Mutating a nanobody against protein S100-A4

Target, S100-A4 from Neognathae: MACPLEQALAVMVTTFHKYSGKEGDKYKLSKAELKELLNKELPIFGSKQMDEVEFKRLVNDLDHNKDSEVDFKEYACFLACITMGFNEFFKDGPTKQPRKK

Starting nanobody, numbered sequentially rather than by an antibody scheme: QVQLQESGGGLVQAGGSLRLSCAASGTGFRIIIDGWYRQAPGKEREFVATIDSGGDIRYADSVKGRFTISRDNAKNTVYLQMNSLKPEDTAVYYCAVLALILEGRFRLETYWGQGTQVTVSS

In silico complex, binder last:
């Protein structure tokens, strides 16, 4: 069995392909595919949290190479940004461990 | 730019109740997680409660069953109802938000309120 961190990385990769493989370019996420991915896999960023205008702005910001889709590199950068934000919010929060004496 | 304003702190006797509020204002953001933290004199800041945009709620063990976090999305306000207060609950209470910033490049940023003093006398 792979270690938890290796499993997490594999899940990130397989999740991308689960949604990018549905239509169009099977190796990029369309706007609709990204919306579906967020709603099902990261609902705190889903359509209940962003209206259509806000979602378009997110997609435009992620689409660094301006091809109107999100490739794997852009997706990975997005997840990294989310992870950094969580780390900052939680470093003094629920997961904080007592300091060593 | 997210601005947070806490209110509702004060002096209360043990066994009493207080309700803290934290109102968020500004434009160009969505709140992803609201949280309450507290810091007693001479101690490190500690987690009290969080509520995320999907409604998932977490509490520190020391406050479970006594404190309730809730959110009014229309007012962009998070609340902490504190019941059965103990002297050990005495601290400055801070609200914090993890905000998705939608202006410019996307980013997640943490914002803190100024803090509100809660004092529980025995």
């Amino acid at each position: 069995m792979a270690c938890p961190l290796e499993q997490a990385l594999a899940v990130m990769v397989t999740t991308f392909h689960k949604y990018s493989g549905k239509e169009g370019d099977k190796y990029k996420l369309s706007k609709a595919e990204l919306k579906e991915l967020l709603n099902k896999e990261l609902p705190i960023f889903g359509s209940k949290q962003m209206d259509e205008v806000e979602f378009k702005r997110l997609v435009n910001d992620l689409d660094h190479n301006k091809d109107s889709e999100v490739d794997f590199k852009e997706y990975a950068c997005f997840l990294a940004c989310i992870t950094m934000g969580f780390n900052e919010f939680f470093k003094d929060g629920p997961t904080k461990q007592p300091r060593k004496k | 730019q997210v601005q947070l304003q806490e209110s509702g702190g004060g002096l209360v006797q043990a066994g009493g109740s207080l309700r803290l509020s934290c109102a968020a204002s500004g434009t160009g953001f969505r709140i992803i997680i609201d949280g309450w933290y507290r810091q007693a004199p001479g101690k490190e800041r500690e987690f009290v409660a969080t509520i995320d945009s999907g409604g998932d709620i977490r509490y520190a063990d020391s406050v479970k069953g006594r404190f309730t976090i809730s959110r009014d999305n229309a007012k962009n306000t998070v609340y902490l109802q504190m019941n059965s207060l103990k002297p050990e609950d005495t601290a400055v209470y801070y609200c914090a938000v993890l905000a998705l910033i939608l202006e410019g490049r996307f980013r997640l940023e943490t914002y803190w309120g100024q803090g509100t003093q809660v004092t529980v006398s025995s």

Every structure and binding outcome below comes from computation, not from experiment.

1. The first candidate combines L102V and T110R in CDR3, where L102 rests against the target's E54 and T110 against its F89. The modelled interaction gets weaker, so the starting design remains the running best. V102 still touches E54, while R110 keeps F89, hydrogen-bonds to the backbone of target E88 and forms salt bridges with E88 and D92. Those additions do not explain the loss, though exposed salt bridges often barely repay the cost of shedding water.

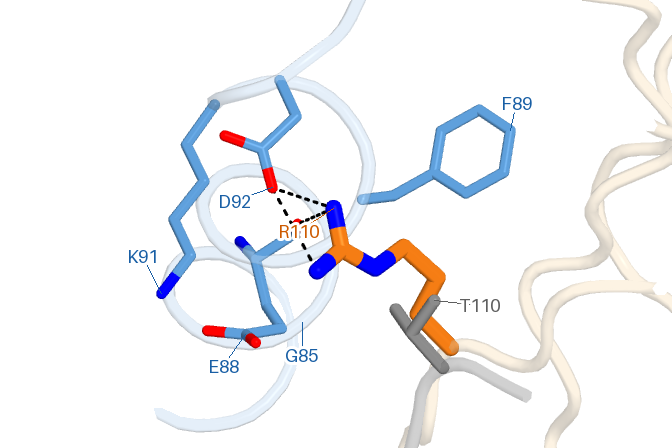
T110R near target E88, F89 and D92, with the old side chain in gray, the new one in orange and target residues in blue. The close-ups each come from a single predicted structure, whose polar contacts are dashed; the description keeps to bonds found in a majority of the models.

2. Next come R30N, S53L, L102E and F106H. R30 in CDR1 forms a salt bridge with target E54, which L102 also touches, and S53 in CDR2 hydrogen-bonds to target I44 and Q49. F106 in CDR3 lies against the target's L58, D61, F78 and C81. Predicted affinity is far lower, and the model cannot place the nanobody reliably. Plausibly, histidine is too polar for that largely hydrophobic site, and a glutamate at 102 repels E54 just as its arginine partner disappears.

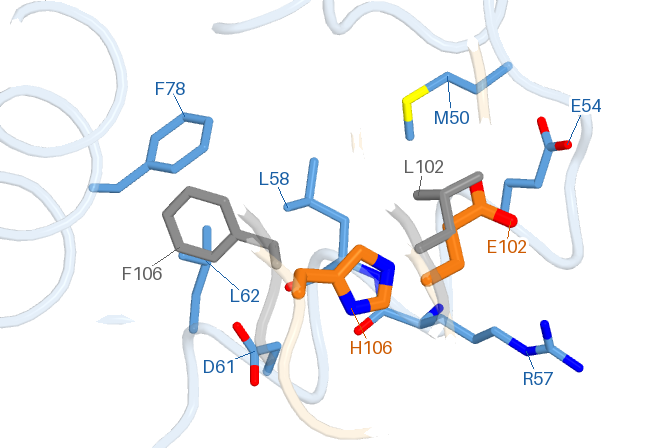
F106H and L102E with target E54, L58, D61 and F78.

3. L102Y and L108Y put two tyrosines into CDR3. L102 contacts target E54, and L108 nestles among target F45, I82 and G85. This candidate is a much poorer predicted binder, with no dependable placement. A rigid ring with a hydroxyl may not fit the nonpolar space around L108, although the two mutations cannot be judged separately.

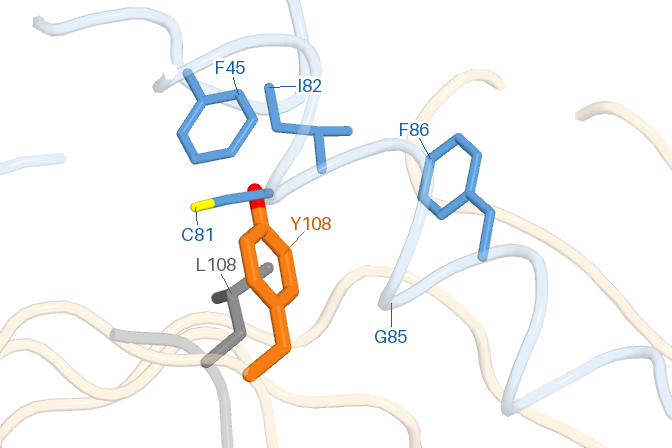
L108Y among target F45, I82, G85 and F86.

4. This candidate carries D34T, G54N, L98Y and L108R. D34 in CDR1 only grazes target F89, and G54 in CDR2 grazes I44. L98 in CDR3 covers the target's G85, F86 and F89, next to the patch held by L108. The modelled interaction gets much weaker, and its geometry is uncertain. The leucine replacements are the likeliest cause, since they bring bulk and a positive charge onto a hydrophobic helix face.

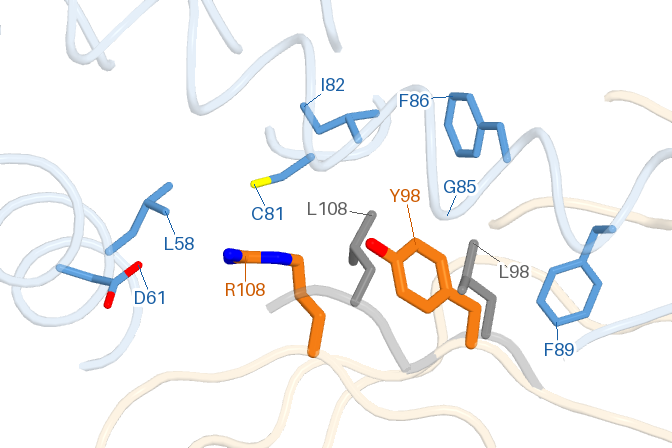
L98Y and L108R near target I82, G85, F86 and F89.

5. L98I and T110N alter two CDR3 residues that both touch target F89, with L98 also reaching G85 and F86. The pair is predicted to be severely damaging, and no trustworthy complex emerges. Isoleucine is as hydrophobic as leucine but branches nearer the backbone, while asparagine lacks threonine's methyl group. Either change could spoil a close fit around F89.

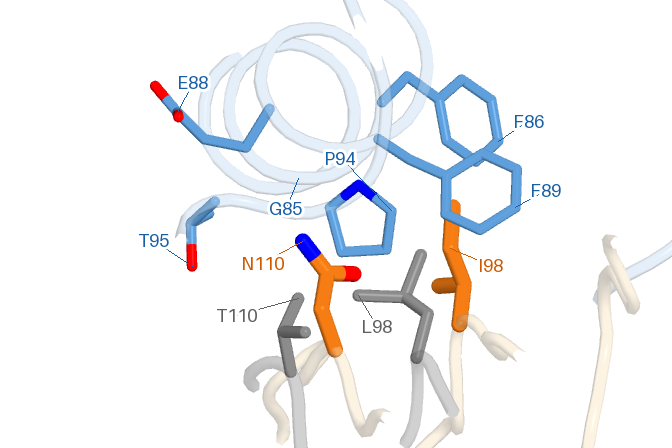
L98I and T110N beside target G85, F86 and F89.

6. The same two neighbours of target F89 now become lysine and glutamine, in L98K and T110Q. Predicted affinity falls steeply, and the nanobody has no well-defined position. Lysine would carry a charge onto the target's F86 and F89, which probably offer it little in exchange for lost water.

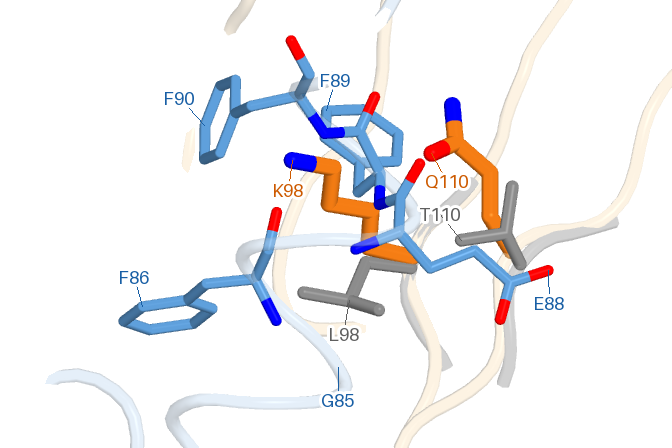
L98K and T110Q, overlaid on the earlier design's pose, with target G85, F86 and F89.

7. R30Q, I33L, S53W and G104Y span all three CDRs. R30 pairs with target E54, I33 contacts F89 and F90, S53 hydrogen-bonds to I44 and Q49, and G104 brushes D61. The result is a poorer predicted binder. L33 adds target F86 and W53 lies against P43, I44 and Q49, but Y104 gains nothing. The salt bridge at 30 and the hydrogen bonds at 53 vanish, and the nanobody's I32, Y37 and D52 lose contacts, so the added bulk may unsettle the surrounding fit.

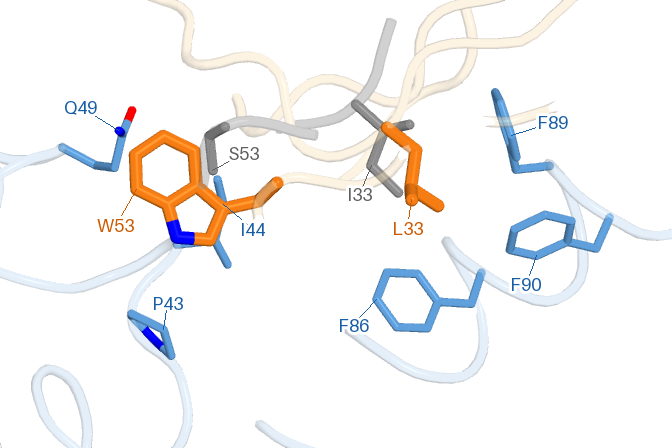
I33L and S53W with target P43, I44, Q49, F86, F89 and F90.

8. L98I, L102Y, G104Y and T110W all fall in CDR3. L98 and T110 share target F89, L102 meets E54, and G104 skims D61. The modelled interaction is far weaker, with no reliable binding mode. Three new aromatic rings may crowd the loop, though L98I, also present in candidate 5, could contribute.

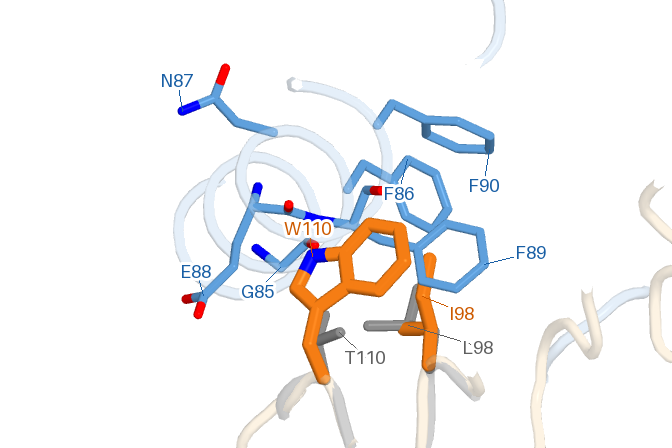
T110W and L98I, overlaid on the earlier design's pose, near target G85, F86, E88 and F89.

9. D34E and G54V change two residues at the margin, where D34 scarcely reaches target F89 and G54 scarcely reaches I44. Predicted affinity is higher, and this candidate becomes the running best. E34 has no lasting target contact, whereas V54 settles against the target's P43 and I44. The valine is the likelier contributor, since it covers a nonpolar loop surface that glycine leaves open, but it is not tested alone.

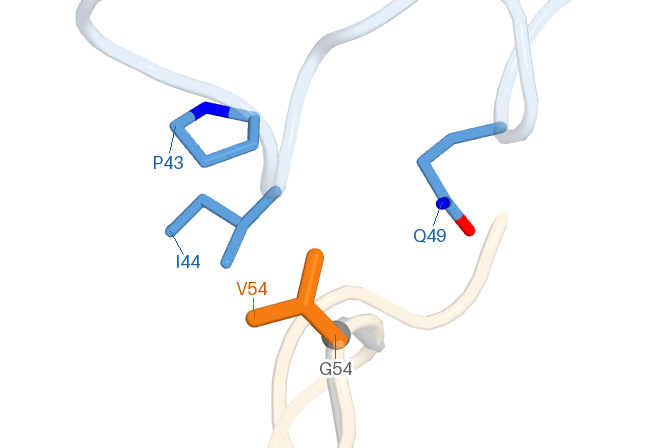
G54V beside target P43, I44 and Q49.

10. I33R and L108I are made on this new background, where I33 touches target F86, F89 and F90, and L108 touches F45, I82 and G85. The combination is predicted to be damaging. I108 keeps the same partners, but R33 loses F86. The nanobody's T50 also parts from F89, and its S53 loses the hydrogen bond to I44. A charged side chain probably suits the phenylalanine cluster poorly, although the altered branching at 108 may matter too.

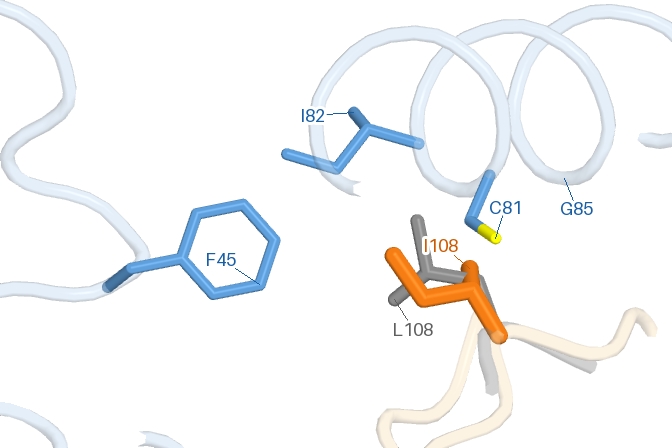
L108I with target F45, C81, I82 and G85.

11. The next mutations are I31T in CDR1, D56R and R58M in CDR2, and L100Q in CDR3. I31 and D56 have no persistent target contact, R58 grazes target P94, and L100 leans on M50. The modelled interaction gets stronger, and all four mutations pass into the running best. M58 now contacts target F90, while R56 and Q100 touch the target only lightly and T31 stays clear. The nanobody's F106 gains F45 and I82, and its L108 gains F86, though S53 loses contacts. Methionine's flexible, nonpolar chain suits an aromatic partner, so fuller hydrophobic packing is a reasonable explanation for the group's effect.

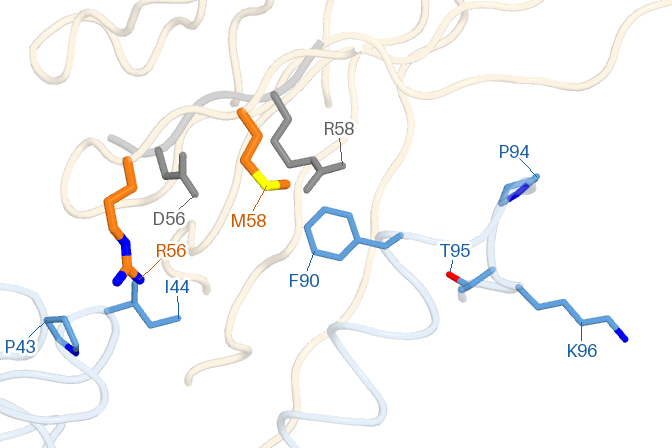
R58M and D56R near target P43, I44, F90 and P94.

12. I32L changes a CDR1 residue lying against target I44, and R105H changes a CDR3 residue that forms a salt bridge with target D61. Predicted affinity is about the same, and the running best stays. L32 contacts F45 instead of I44, and H105 hydrogen-bonds to D61. Each seems to trade one interaction for a comparable one.

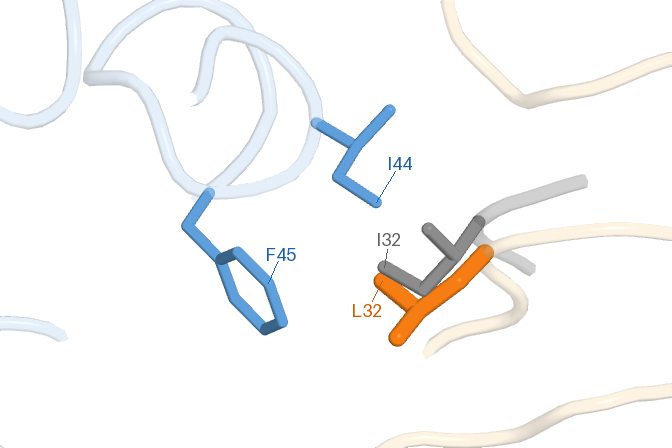
I32L next to target I44 and F45.

13. This candidate combines R30Q, D52N, L102V and Y111A. R30 now hydrogen-bonds to the backbone of target I44 and Q49, and D52 in CDR2 touches I44. L102 contacts target E54 and bonds through its backbone to R57, while Y111 in CDR3 has no stable target contact. It is a far poorer predicted binder, without a credible placement. Shortening R30 may cost hydrogen bonds, and removing Y111 could undermine the loop's shape, but neither idea is tested separately.

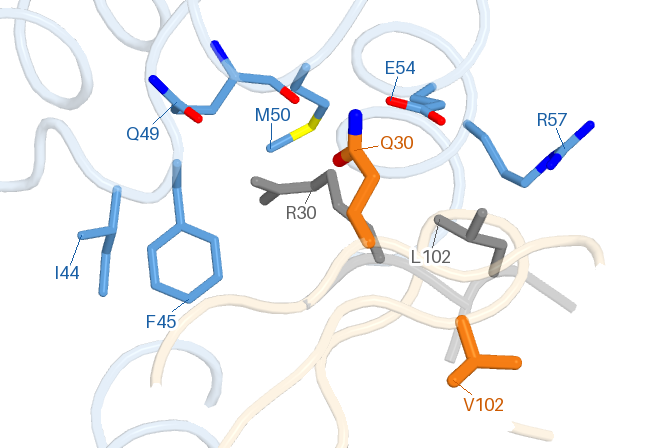
R30Q and L102V, overlaid on the earlier design's pose, with target I44, Q49, E54 and R57.

14. F29Y, at a CDR1 position with no regular target contact, accompanies R105H, which replaces the salt-bridge partner of target D61. The pair is predicted to be tolerated, with no clear gain, and is not kept. Y29 stays off the target, and H105 both touches and hydrogen-bonds to D61. Together with candidate 12, this suggests that a neutral hydrogen bond can stand in for the salt bridge.

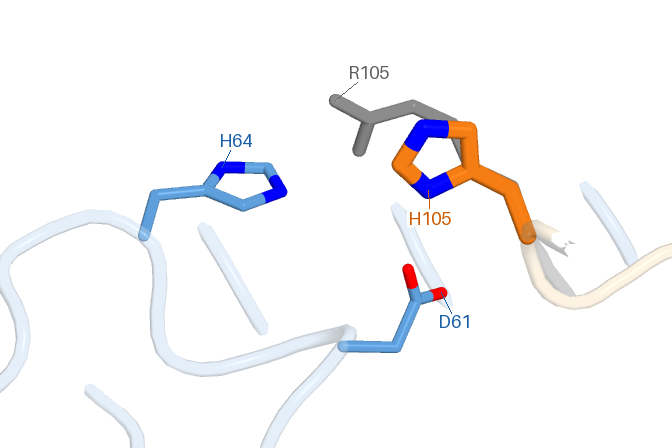
R105H with target D61 and H64.

15. I32L returns with I57P. I32 contacts target I44, and I57 in CDR2 has no consistent partner on the target. The modelled interaction is essentially unchanged, so the running best stands. L32 again switches to F45, and P57 stays out of contact. Framework E44 picks up target R99, while the nanobody's V54 loses I44 and its L108 loses F86; these shifts may roughly cancel.

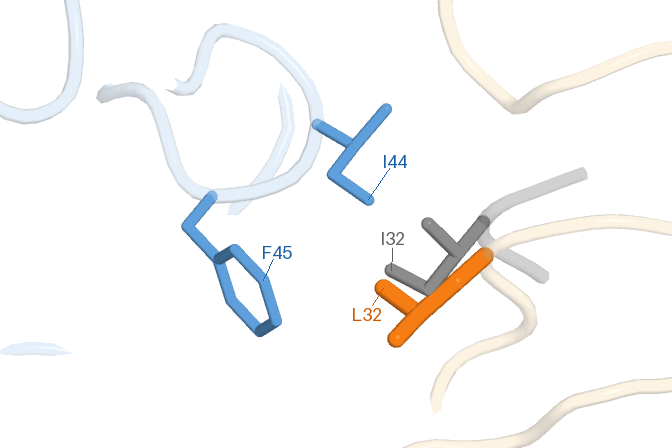
I32L beside target I44 and F45.

16. Here I32L joins I33L, G35D and Y111K. I32 touches target I44, and I33 spans F86, F89 and F90, while G35 in CDR1 and Y111 make no sustained target contact. Predicted affinity is much lower. L32 reaches both I44 and F45, but L33 retains only F89, which D35 now also touches. Framework Y37 loses its hydrogen bond to the F89 backbone, and the nanobody's T50 loses F89 as well. Since I32L appears in two neutral candidates, suspicion falls on the others, especially an aspartate pressed against an aromatic ring.

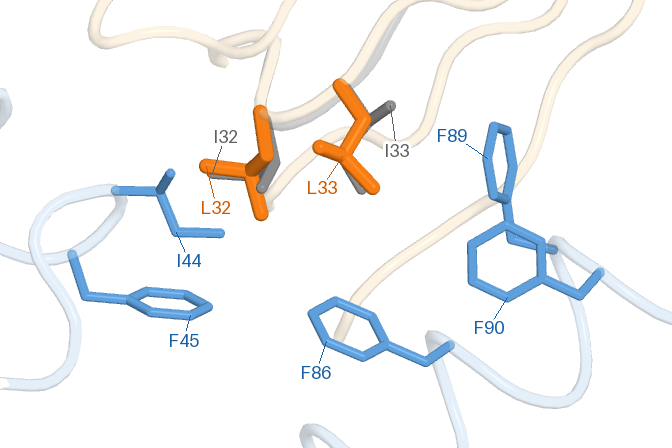
I33L and I32L with target I44, F45, F86, F89 and F90.

17. G35L and T110F enlarge two residues, of which G35 stays clear of the target and T110 touches its F89. The modelled interaction gets far weaker. Both new side chains contact F89, and F110 adds E88, but the nanobody's T50 and A96 lose F89 and its I33 loses F90. As with G35D, a side chain at 35 seems to push F89 away from its partners, which points to lack of room whatever the polarity.

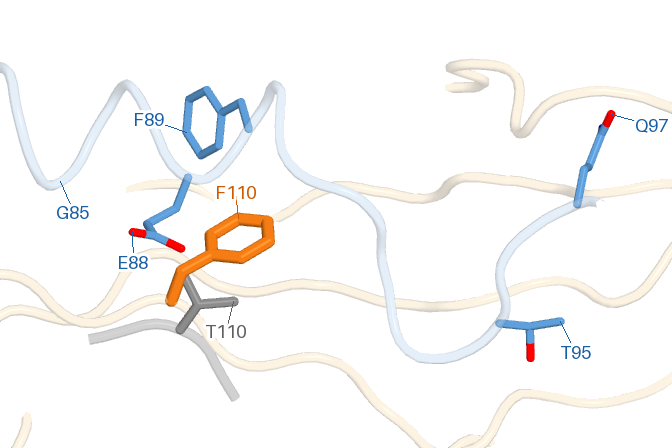
T110F near target G85, E88 and F89.

18. V54W, A96W, R105H and L108I come together. V54 lies against target P43, I44 and Q49, and A96 in CDR3 against F89. R105 pairs with target D61, and L108 contacts F45, I82, G85 and F86. The set is predicted to be highly damaging, leaving the complex unresolved. R105H looks harmless in candidates 12 and 14, so crowding by the tryptophans is more likely, perhaps compounded by L108I.

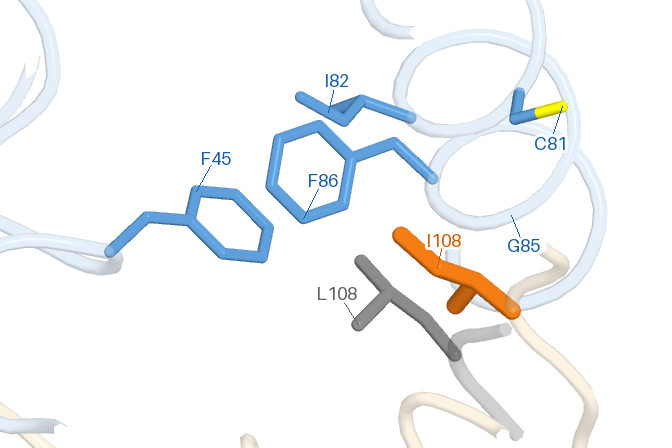
L108I among target F45, I82, G85 and F86.

Candidate 11 is the best overall, carrying I31T, D34E, G54V, D56R, R58M and L100Q. It is a far better predicted binder than the starting nanobody, with moderate confidence in its modelled interface.

Final sequence: QVQLQESGGGLVQAGGSLRLSCAASGTGFRTIIEGWYRQAPGKEREFVATIDSVGRIMYADSVKGRFTISRDNAKNTVYLQMNSLKPEDTAVYYCAVLAQILEGRFRLETYWGQGTQVTVSS

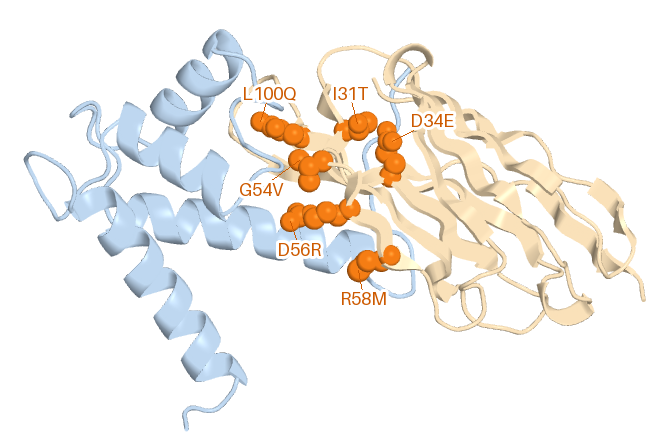
The whole final complex, with the target in pale blue, the nanobody in pale orange and side chains that differ from the start as orange spheres.

The predictions favor a close hydrophobic fit to the target's helical surface. Nanobody F106 covers target F45, L58, F78, C81 and I82, while leucines at 98 and 108 cover the stretch from I82 to F89. Target F89 appears best surrounded by I33 and compact residues such as T50, A96 and T110, with glycine at 35 leaving room. At the margins, the favored design places valine at 54 against target P43 and I44, and methionine at 58 against F90. Its polar anchors include R30, bonded to the target's loop backbone, and arginine at 105 facing D61, where histidine serves about equally well.

The predictions argue against charges on the hydrophobic patches, extra bulk around F89 and even conservative swaps of the two core leucines. Because every candidate changes several residues, these preferences are inferred from combinations rather than established one position at a time.